Designing a minibinder against phosphocarrier protein NPr

The target is NPr, a small phosphocarrier protein from Alphaproteobacteria. Its site is a mostly helical surface with adjoining loops, where exposed hydrophobic side chains lie near charged ones. The binder is a helical miniprotein of 84 residues. All structures and binding outcomes here come from computer prediction, and none has been measured.

Target sequence: MTDTVTRQIEIVNEKGLHARAAAKLVEVVEGFDAQAEVSQDGQTTGADSIMGLLMLAASRGTTIDVRAWGPDAEALADAVSALVADRFGEDM

Starting binder sequence: SLTEEEIYEALEGIFLMFYVIMKELAKEGYKLDKKRIKKQILRDTSEESLKKLAKNPKFQKRVKEKKEKNKDFVLDDFLDELNQ

Folding the sequences together gives this model.
Amino acid sequence: MTDTVTRQIEIVNEKGLHARAAAKLVEVVEGFDAQAEVSQDGQTTGADSIMGLLMLAASRGTTIDVRAWGPDAEALADAVSALVADRFGEDM
Amino acid sequence: SLTEEEIYEALEGIFLMFYVIMKELAKEGYKLDKKRIKKQILRDTSEESLKKLAKNPKFQKRVKEKKEKNKDFVLDDFLDELNQ
Repeated sequence: MTDTVTRQIEIVNEKGLHARAAAKLVEVVEGFDAQAEVSQDGQTTGADSIMGLLMLAASRGTTIDVRAWGPDAEALADAVSALVADRFGEDM
Repeated sequence: SLTEEEIYEALEGIFLMFYVIMKELAKEGYKLDKKRIKKQILRDTSEESLKKLAKNPKFQKRVKEKKEKNKDFVLDDFLDELNQ
């Protein structure tokens, strides 16, 4: 049985999950000994894929679902939550 | 026989999408290391990923749209740039 960590995270930056945001999310994910998937509106992609995340095109005010697993799954999920809450490091 | 054509079209589509991603990142002053872009491309060009993308209507639509907006894209030129 594989334990997973799940989070529902609201997108709060103006541009949403655009190219730079996707790149930063992948950088965070790759820093952990864990894997994750991101989903929205029935579409799912690996959290380690810049193109996959960009194709979700999640907009400000919408929610993504993050499912993480592996030794660092909770820390990864926390870091992703923190990154999104920080507007991917954007002023708006 | 059509499988080879579908594979080639999917590969070209993936490279086009990364060409677009790199242009968008550059406009924002954000540069990904070429090593990291190559890693992303290798991930998306795995046999498993190619099979999924080649049959994905959303991917096909996105590639068509980006191709129309990026008619300057030439695969060999992009590949040469990545290997500089």

At the outset, the binder's first helix lies across target A19, R20, I50, M51 and L54. Its second helix reaches target E30, D48 and I50, while its third and fourth meet target M51 and M55. Each design is made from, and compared with, the best one so far, called the baseline. Mutations always refer to the binder.

What does L53F do in the third helix? Prediction: binding is improved. Leucine packs against target M51, and phenylalanine keeps that partner, while binder F59 loses its contact with it. A broad aromatic ring often sits well against methionine's flexible, sulfur-containing chain, so a better fit may explain the gain. L53F enters the baseline.

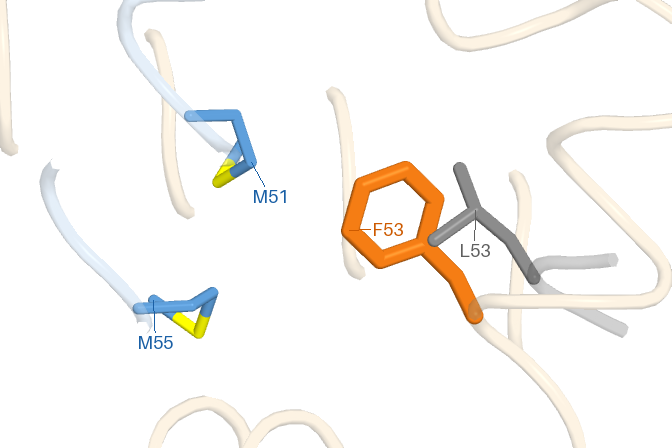
L53F beside target M51 and M55, with the old side chain in gray, the new one in orange and target residues in blue. In every panel, a dashed line is a polar contact in that particular model; the discussion ignores those that don't recur across predictions.

How do M17H and L25E fare together in the first helix? Prediction: binding is greatly reduced. Histidine touches target M51, as methionine does. At position 25, leucine's packing on target A19, R20 and A23 gives way to contact with R20 alone, including a salt bridge. Nearby contacts shift too, with binder I21 leaving target I50 and L54 for A19. Putting polar groups on hydrophobic surface probably costs more than the salt bridge returns, though neither mutation can be blamed separately. Both are dropped.

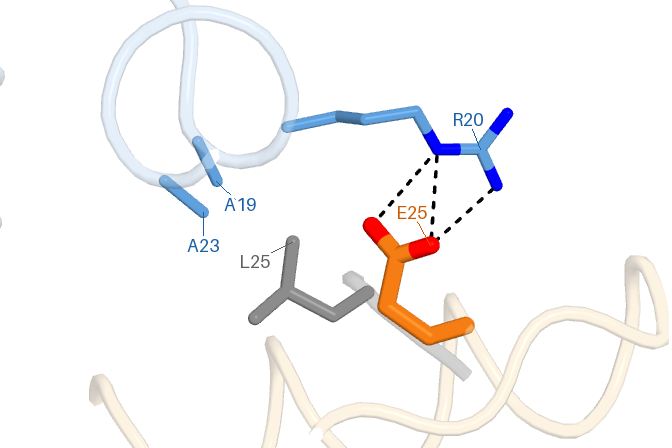
The L25E mutation with target A19, R20 and A23.

What happens with M17W? Prediction: a loss of binding. Tryptophan keeps methionine's contact with target M51 and extends to M55, but binder R62 no longer rests on M55. The large, rigid ring may crowd a space that a flexible chain fills comfortably. M17 stays.

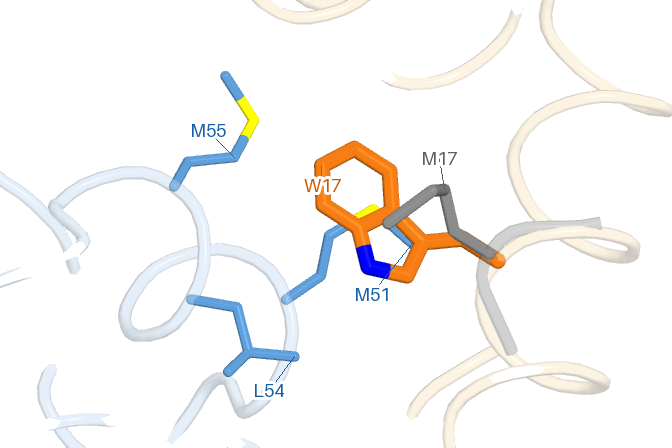
M17W near target M51, L54 and M55.

What is the effect of D44L in the second helix? Prediction: the mutation weakens binding. In the baseline, aspartate only grazes target S49 and M51, whereas leucine packs against M51. That looks like a good chemical match, so the contacts do not explain the loss. D44 is retained.

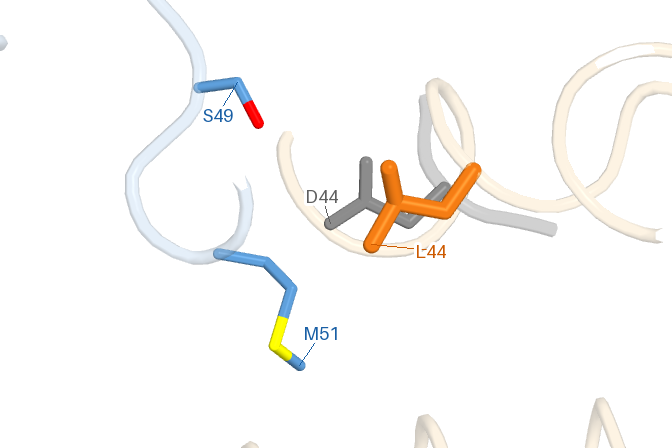
D44L alongside target S49 and M51.

How does the fourth helix respond to R62E? Prediction: binding is essentially unchanged. Arginine lies against target M55, which the shorter glutamate hardly reaches. Binder K58 now packs on M55, perhaps compensating. Elsewhere, binder Q40 gains contact with target S49, and binder I21 loses I50. Positive charge at position 62 seems dispensable, but without a gain the baseline keeps R62.

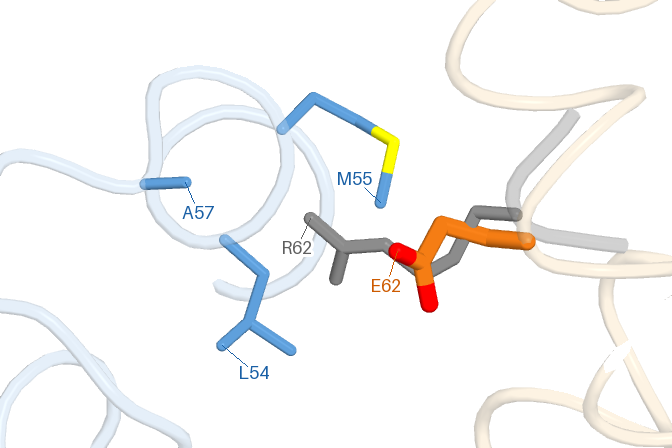
R62E with target L54, M55 and A57.

What follows from K58D, in the same helix? Prediction: no appreciable change in binding. Lysine only brushes target M55 and L56 in this baseline, and aspartate only brushes M55. Farther away, binder R36 picks up contact with target E27. Position 58 probably contributes too little for its charge to matter, and the mutation is left out.

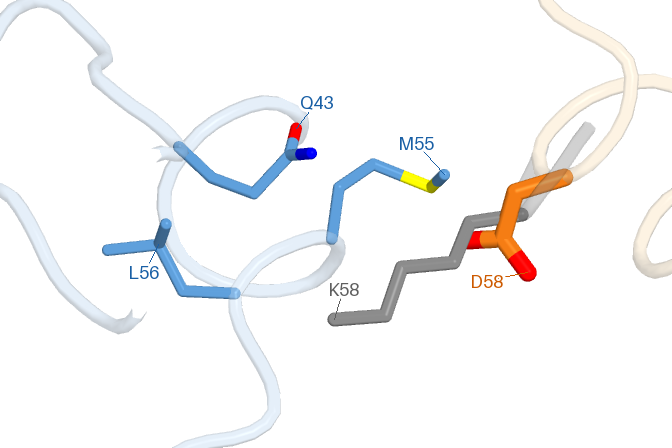
K58D near target M55 and L56.

What does Q40H bring to the second helix? Prediction: a large loss of binding. Glutamine hydrogen bonds to the backbone of target D48 and I50 and also packs on I50. Histidine keeps the packing but forms neither bond. Binder I21 also loses target I50 and binder L25 loses A23, although binder F59 regains M51. The ring probably cannot place its polar atoms where an amide can, leaving the target backbone without its partner. Q40 remains.

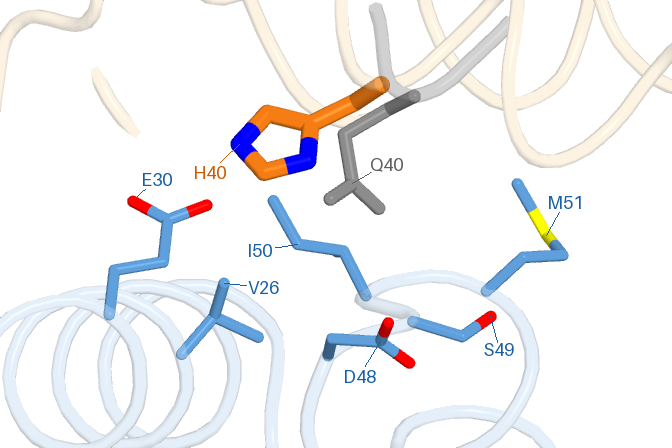
Q40H with target D48, S49, I50 and M51.

How does M17E compare with the baseline? Prediction: binding is reduced. Glutamate still lies against target M51, and binder D44 and F59 join it there, while binder I21 loses target I50. A carboxylate gives up favorable contact with water when it sits against methionine, with no opposite charge there to repay it. That is a plausible reason for the loss, and M17E is set aside.

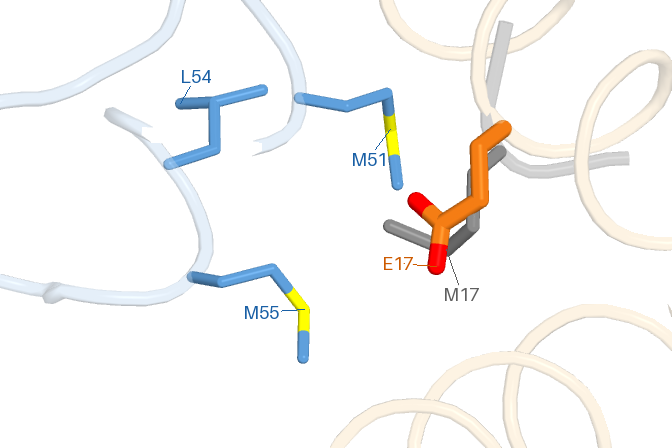
M17E beside target M51, L54 and M55.

What comes of K39L in the second helix? Prediction: binding stays about the same. Lysine makes only glancing contact with target E30, and leucine has no consistent target contact. Little seems to be at stake here in this baseline, which keeps K39.

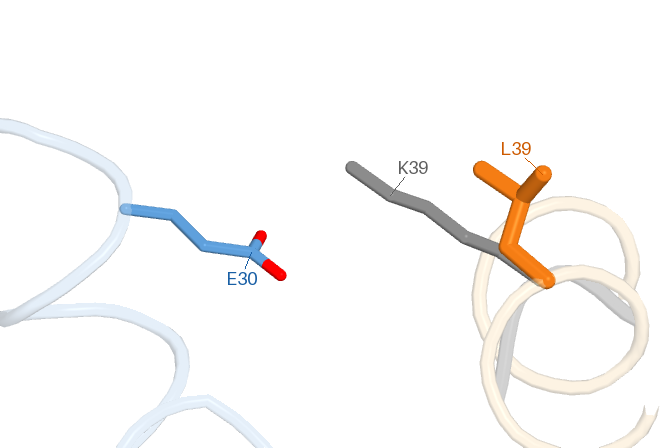
K39L and target E30.

What about M17F? Prediction: it weakens binding. Phenylalanine covers target M55 as well as methionine's partner M51, and binder D44 and F59 gain contact with M51. The added contacts do not account for a loss. With tryptophan and glutamate also faring worse, the likely lesson is that position 17 needs a side chain both nonpolar and flexible. Methionine is kept.

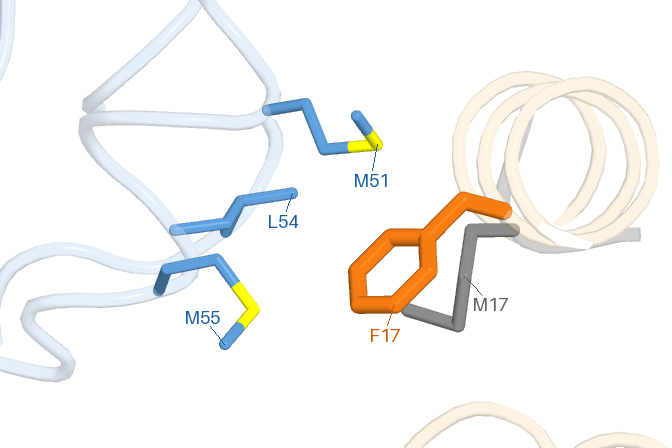
M17F with target M51, L54 and M55.

What does E28Y do toward the end of the first helix? Prediction: binding is sharply reduced. Glutamate forms a salt bridge with target K15 and packs on R20, despite lying close to the like charge of target E90. Tyrosine removes that possible repulsion and still packs on R20, but the salt bridge is gone, and binder L25 loses target A19. Pairing with this basic patch appears to matter much more than avoiding E90. The baseline holds on to E28.

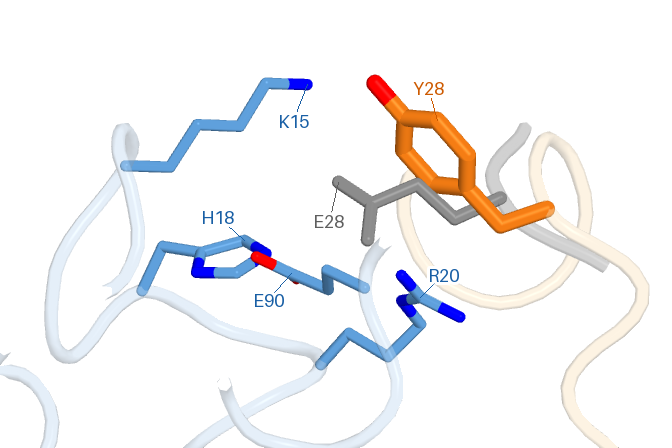
E28Y among target K15, H18, R20 and E90.

How does L32I fare in the loop after the first helix? Prediction: a gain in binding. Leucine just reaches target I50, and isoleucine lightly touches both I50 and A23. Around it, binder E24 gains contact with target A19 as binder L25 loses it, and binder R36 packs against target E27 and E30. Isoleucine branches closer to the backbone and may settle the loop differently, though its own slight contacts hardly explain the gain. L32I is carried forward with L53F.

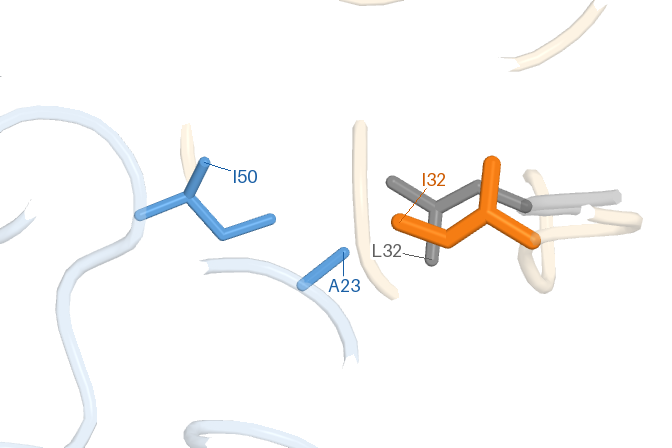
L32I near target A23 and I50.

What results from combining R36L and F53W? Prediction: the pair strengthens binding. In the second helix, arginine's packing on target E27 and E30 and its salt bridge to E30 are replaced by leucine packing on V26. Binder K39 takes over the salt bridge. In the third helix, tryptophan spans target M51 and M55, where phenylalanine packs only on M51. Binder I21 and E24 lose their respective contacts with target I50 and A19. Covering more hydrophobic surface while preserving a charge pair could explain the gain, but the credit cannot be divided between the mutations. The baseline now carries L32I, R36L and W53.

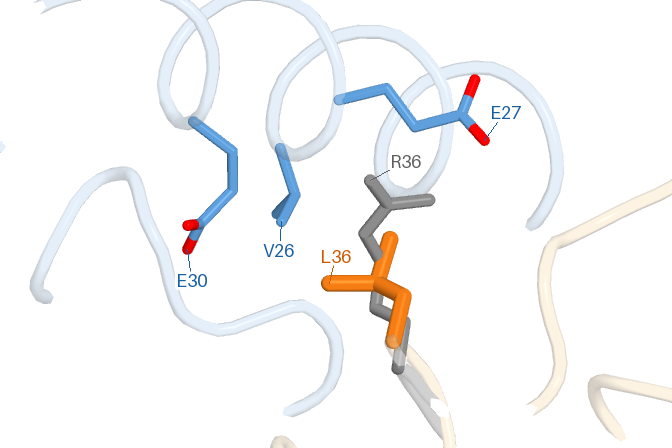
The R36L mutation with target V26, E27 and E30.

What is the effect of D33R in the loop before the second helix? Prediction: binding is about unchanged. Aspartate is only marginally in contact with target E27, while arginine forms salt bridges with E27 and E30. Exposed charge pairs compete with water and restrict a long side chain, which may cancel their benefit. D33 stays in place.

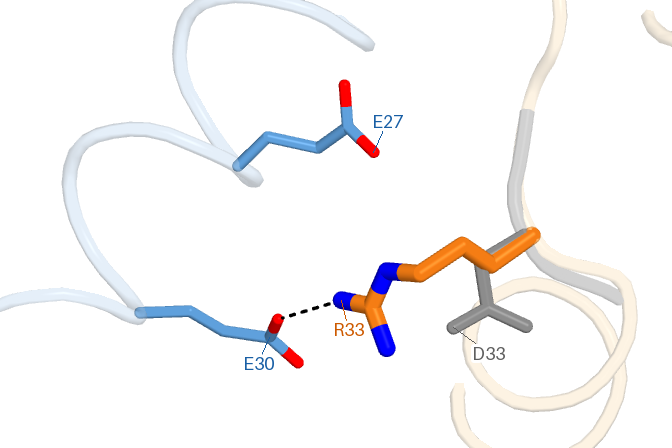
D33R beside target E27 and E30.

How do F18W and G29E behave together? Prediction: neither a clear gain nor a clear loss. In the first helix, tryptophan packs on target I50 and M51 just as phenylalanine does. Loop position 29 has no lasting target contact as either glycine or glutamate. Binder I21 gains target I50 and M51, and binder E24 regains A19, without evident benefit. The larger ring seems tolerated, although opposing effects of the two mutations cannot be excluded. Neither is adopted.

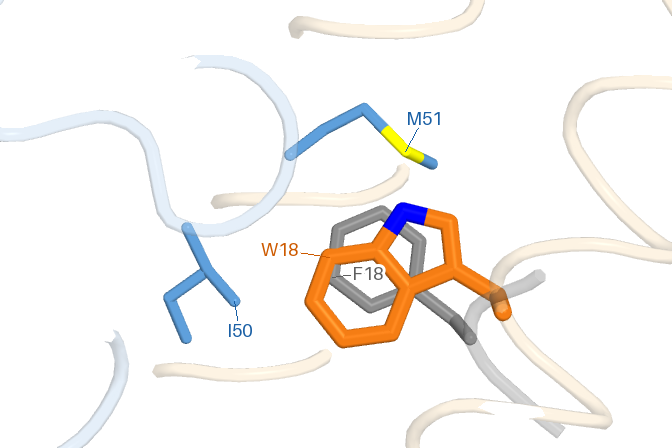
The F18W mutation with target I50 and M51.

What happens with Q40N? Prediction: binding is effectively unchanged. The shorter asparagine loses glutamine's hydrogen bond to the backbone of target D48, but keeps both the backbone bond and the packing at I50. Binder I14 also gains contact with target M51, and binder E28 is no longer close to target E90. Set beside Q40H, this suggests that an amide bonding to the I50 backbone is the important feature. The baseline keeps glutamine.

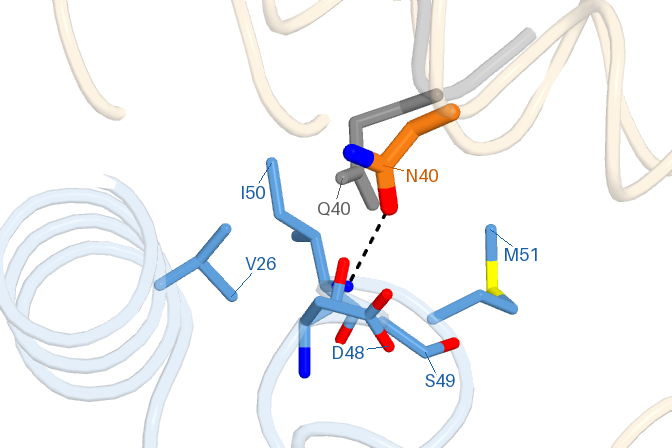
Q40N with target D48, S49, I50 and M51.

What does Y30L do in the loop after the first helix? Prediction: binding is reduced. Tyrosine lies across target R20, A23, K24 and E27 and hydrogen bonds to E27. Leucine retains only the packing on R20 and K24. It lacks both the ring's reach and its hydroxyl, and either could underlie the loss. Y30 is retained.

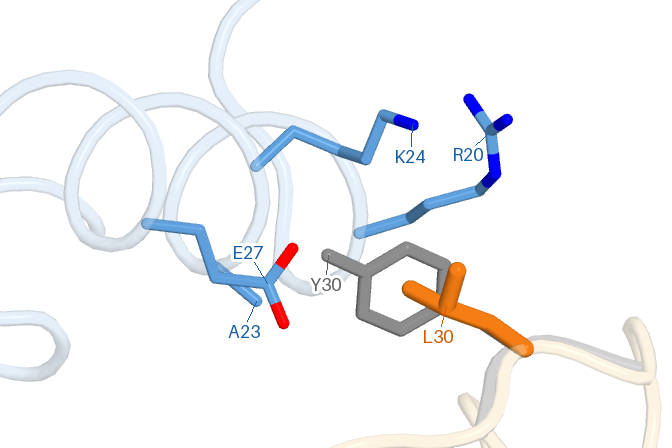
Y30L beside target R20, A23, K24 and E27.

The best design overall is the one obtained with R36L and F53W, which differs from the start by L32I, R36L and L53W. Its predicted binding is greatly improved over the starting binder, and its interface is modelled with confidence.

Final binder sequence: SLTEEEIYEALEGIFLMFYVIMKELAKEGYKIDKKLIKKQILRDTSEESLKKWAKNPKFQKRVKEKKEKNKDFVLDDFLDELNQ

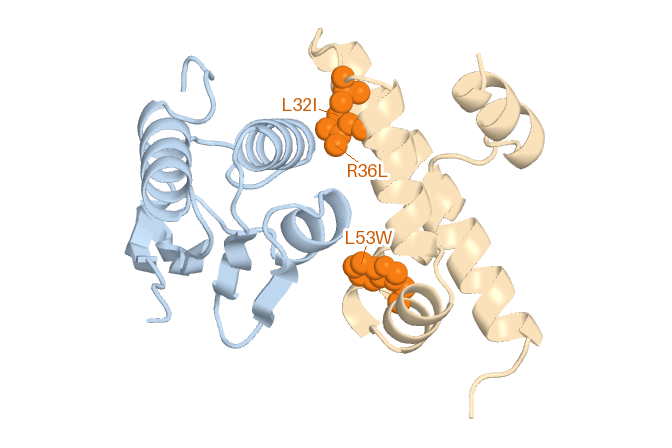
The whole final complex, with the target in pale blue, the binder in pale orange and side chains that differ from the start as orange spheres.

Against this target, the predictions favor well-fitted hydrophobic cover over I50, M51, L54 and M55. On the binder, that means an aromatic ring at position 53 and flexible methionine at 17, supported by F18, I21 and F59. They also favor isoleucine at binder position 32 and, as tested alongside W53, leucine at 36 facing target V26. Binder L25 supplies nonpolar contact with target R20 and A23.

Around that cover, the predictions favor specific polar partners: glutamate at binder position 28 for target K15 and R20, an amide at 40 for the target I50 backbone, and tyrosine at 30 to span target R20, A23, K24 and E27. Binder K39 and R43 pair with target E30 and D48 in the final model, though their individual value there is untested. Reversing the charge at binder position 58 or 62, or adding salt bridges from 33, brings no predicted gain.

The changes to avoid, by these predictions, are aromatic or acidic residues at binder position 17, the polar pair H17 and E25, tyrosine at 28, histidine at 40, and leucine at 30 or 44. Additional contact does not by itself improve predicted binding, and each side chain has to suit the shape and chemistry of the surface it meets.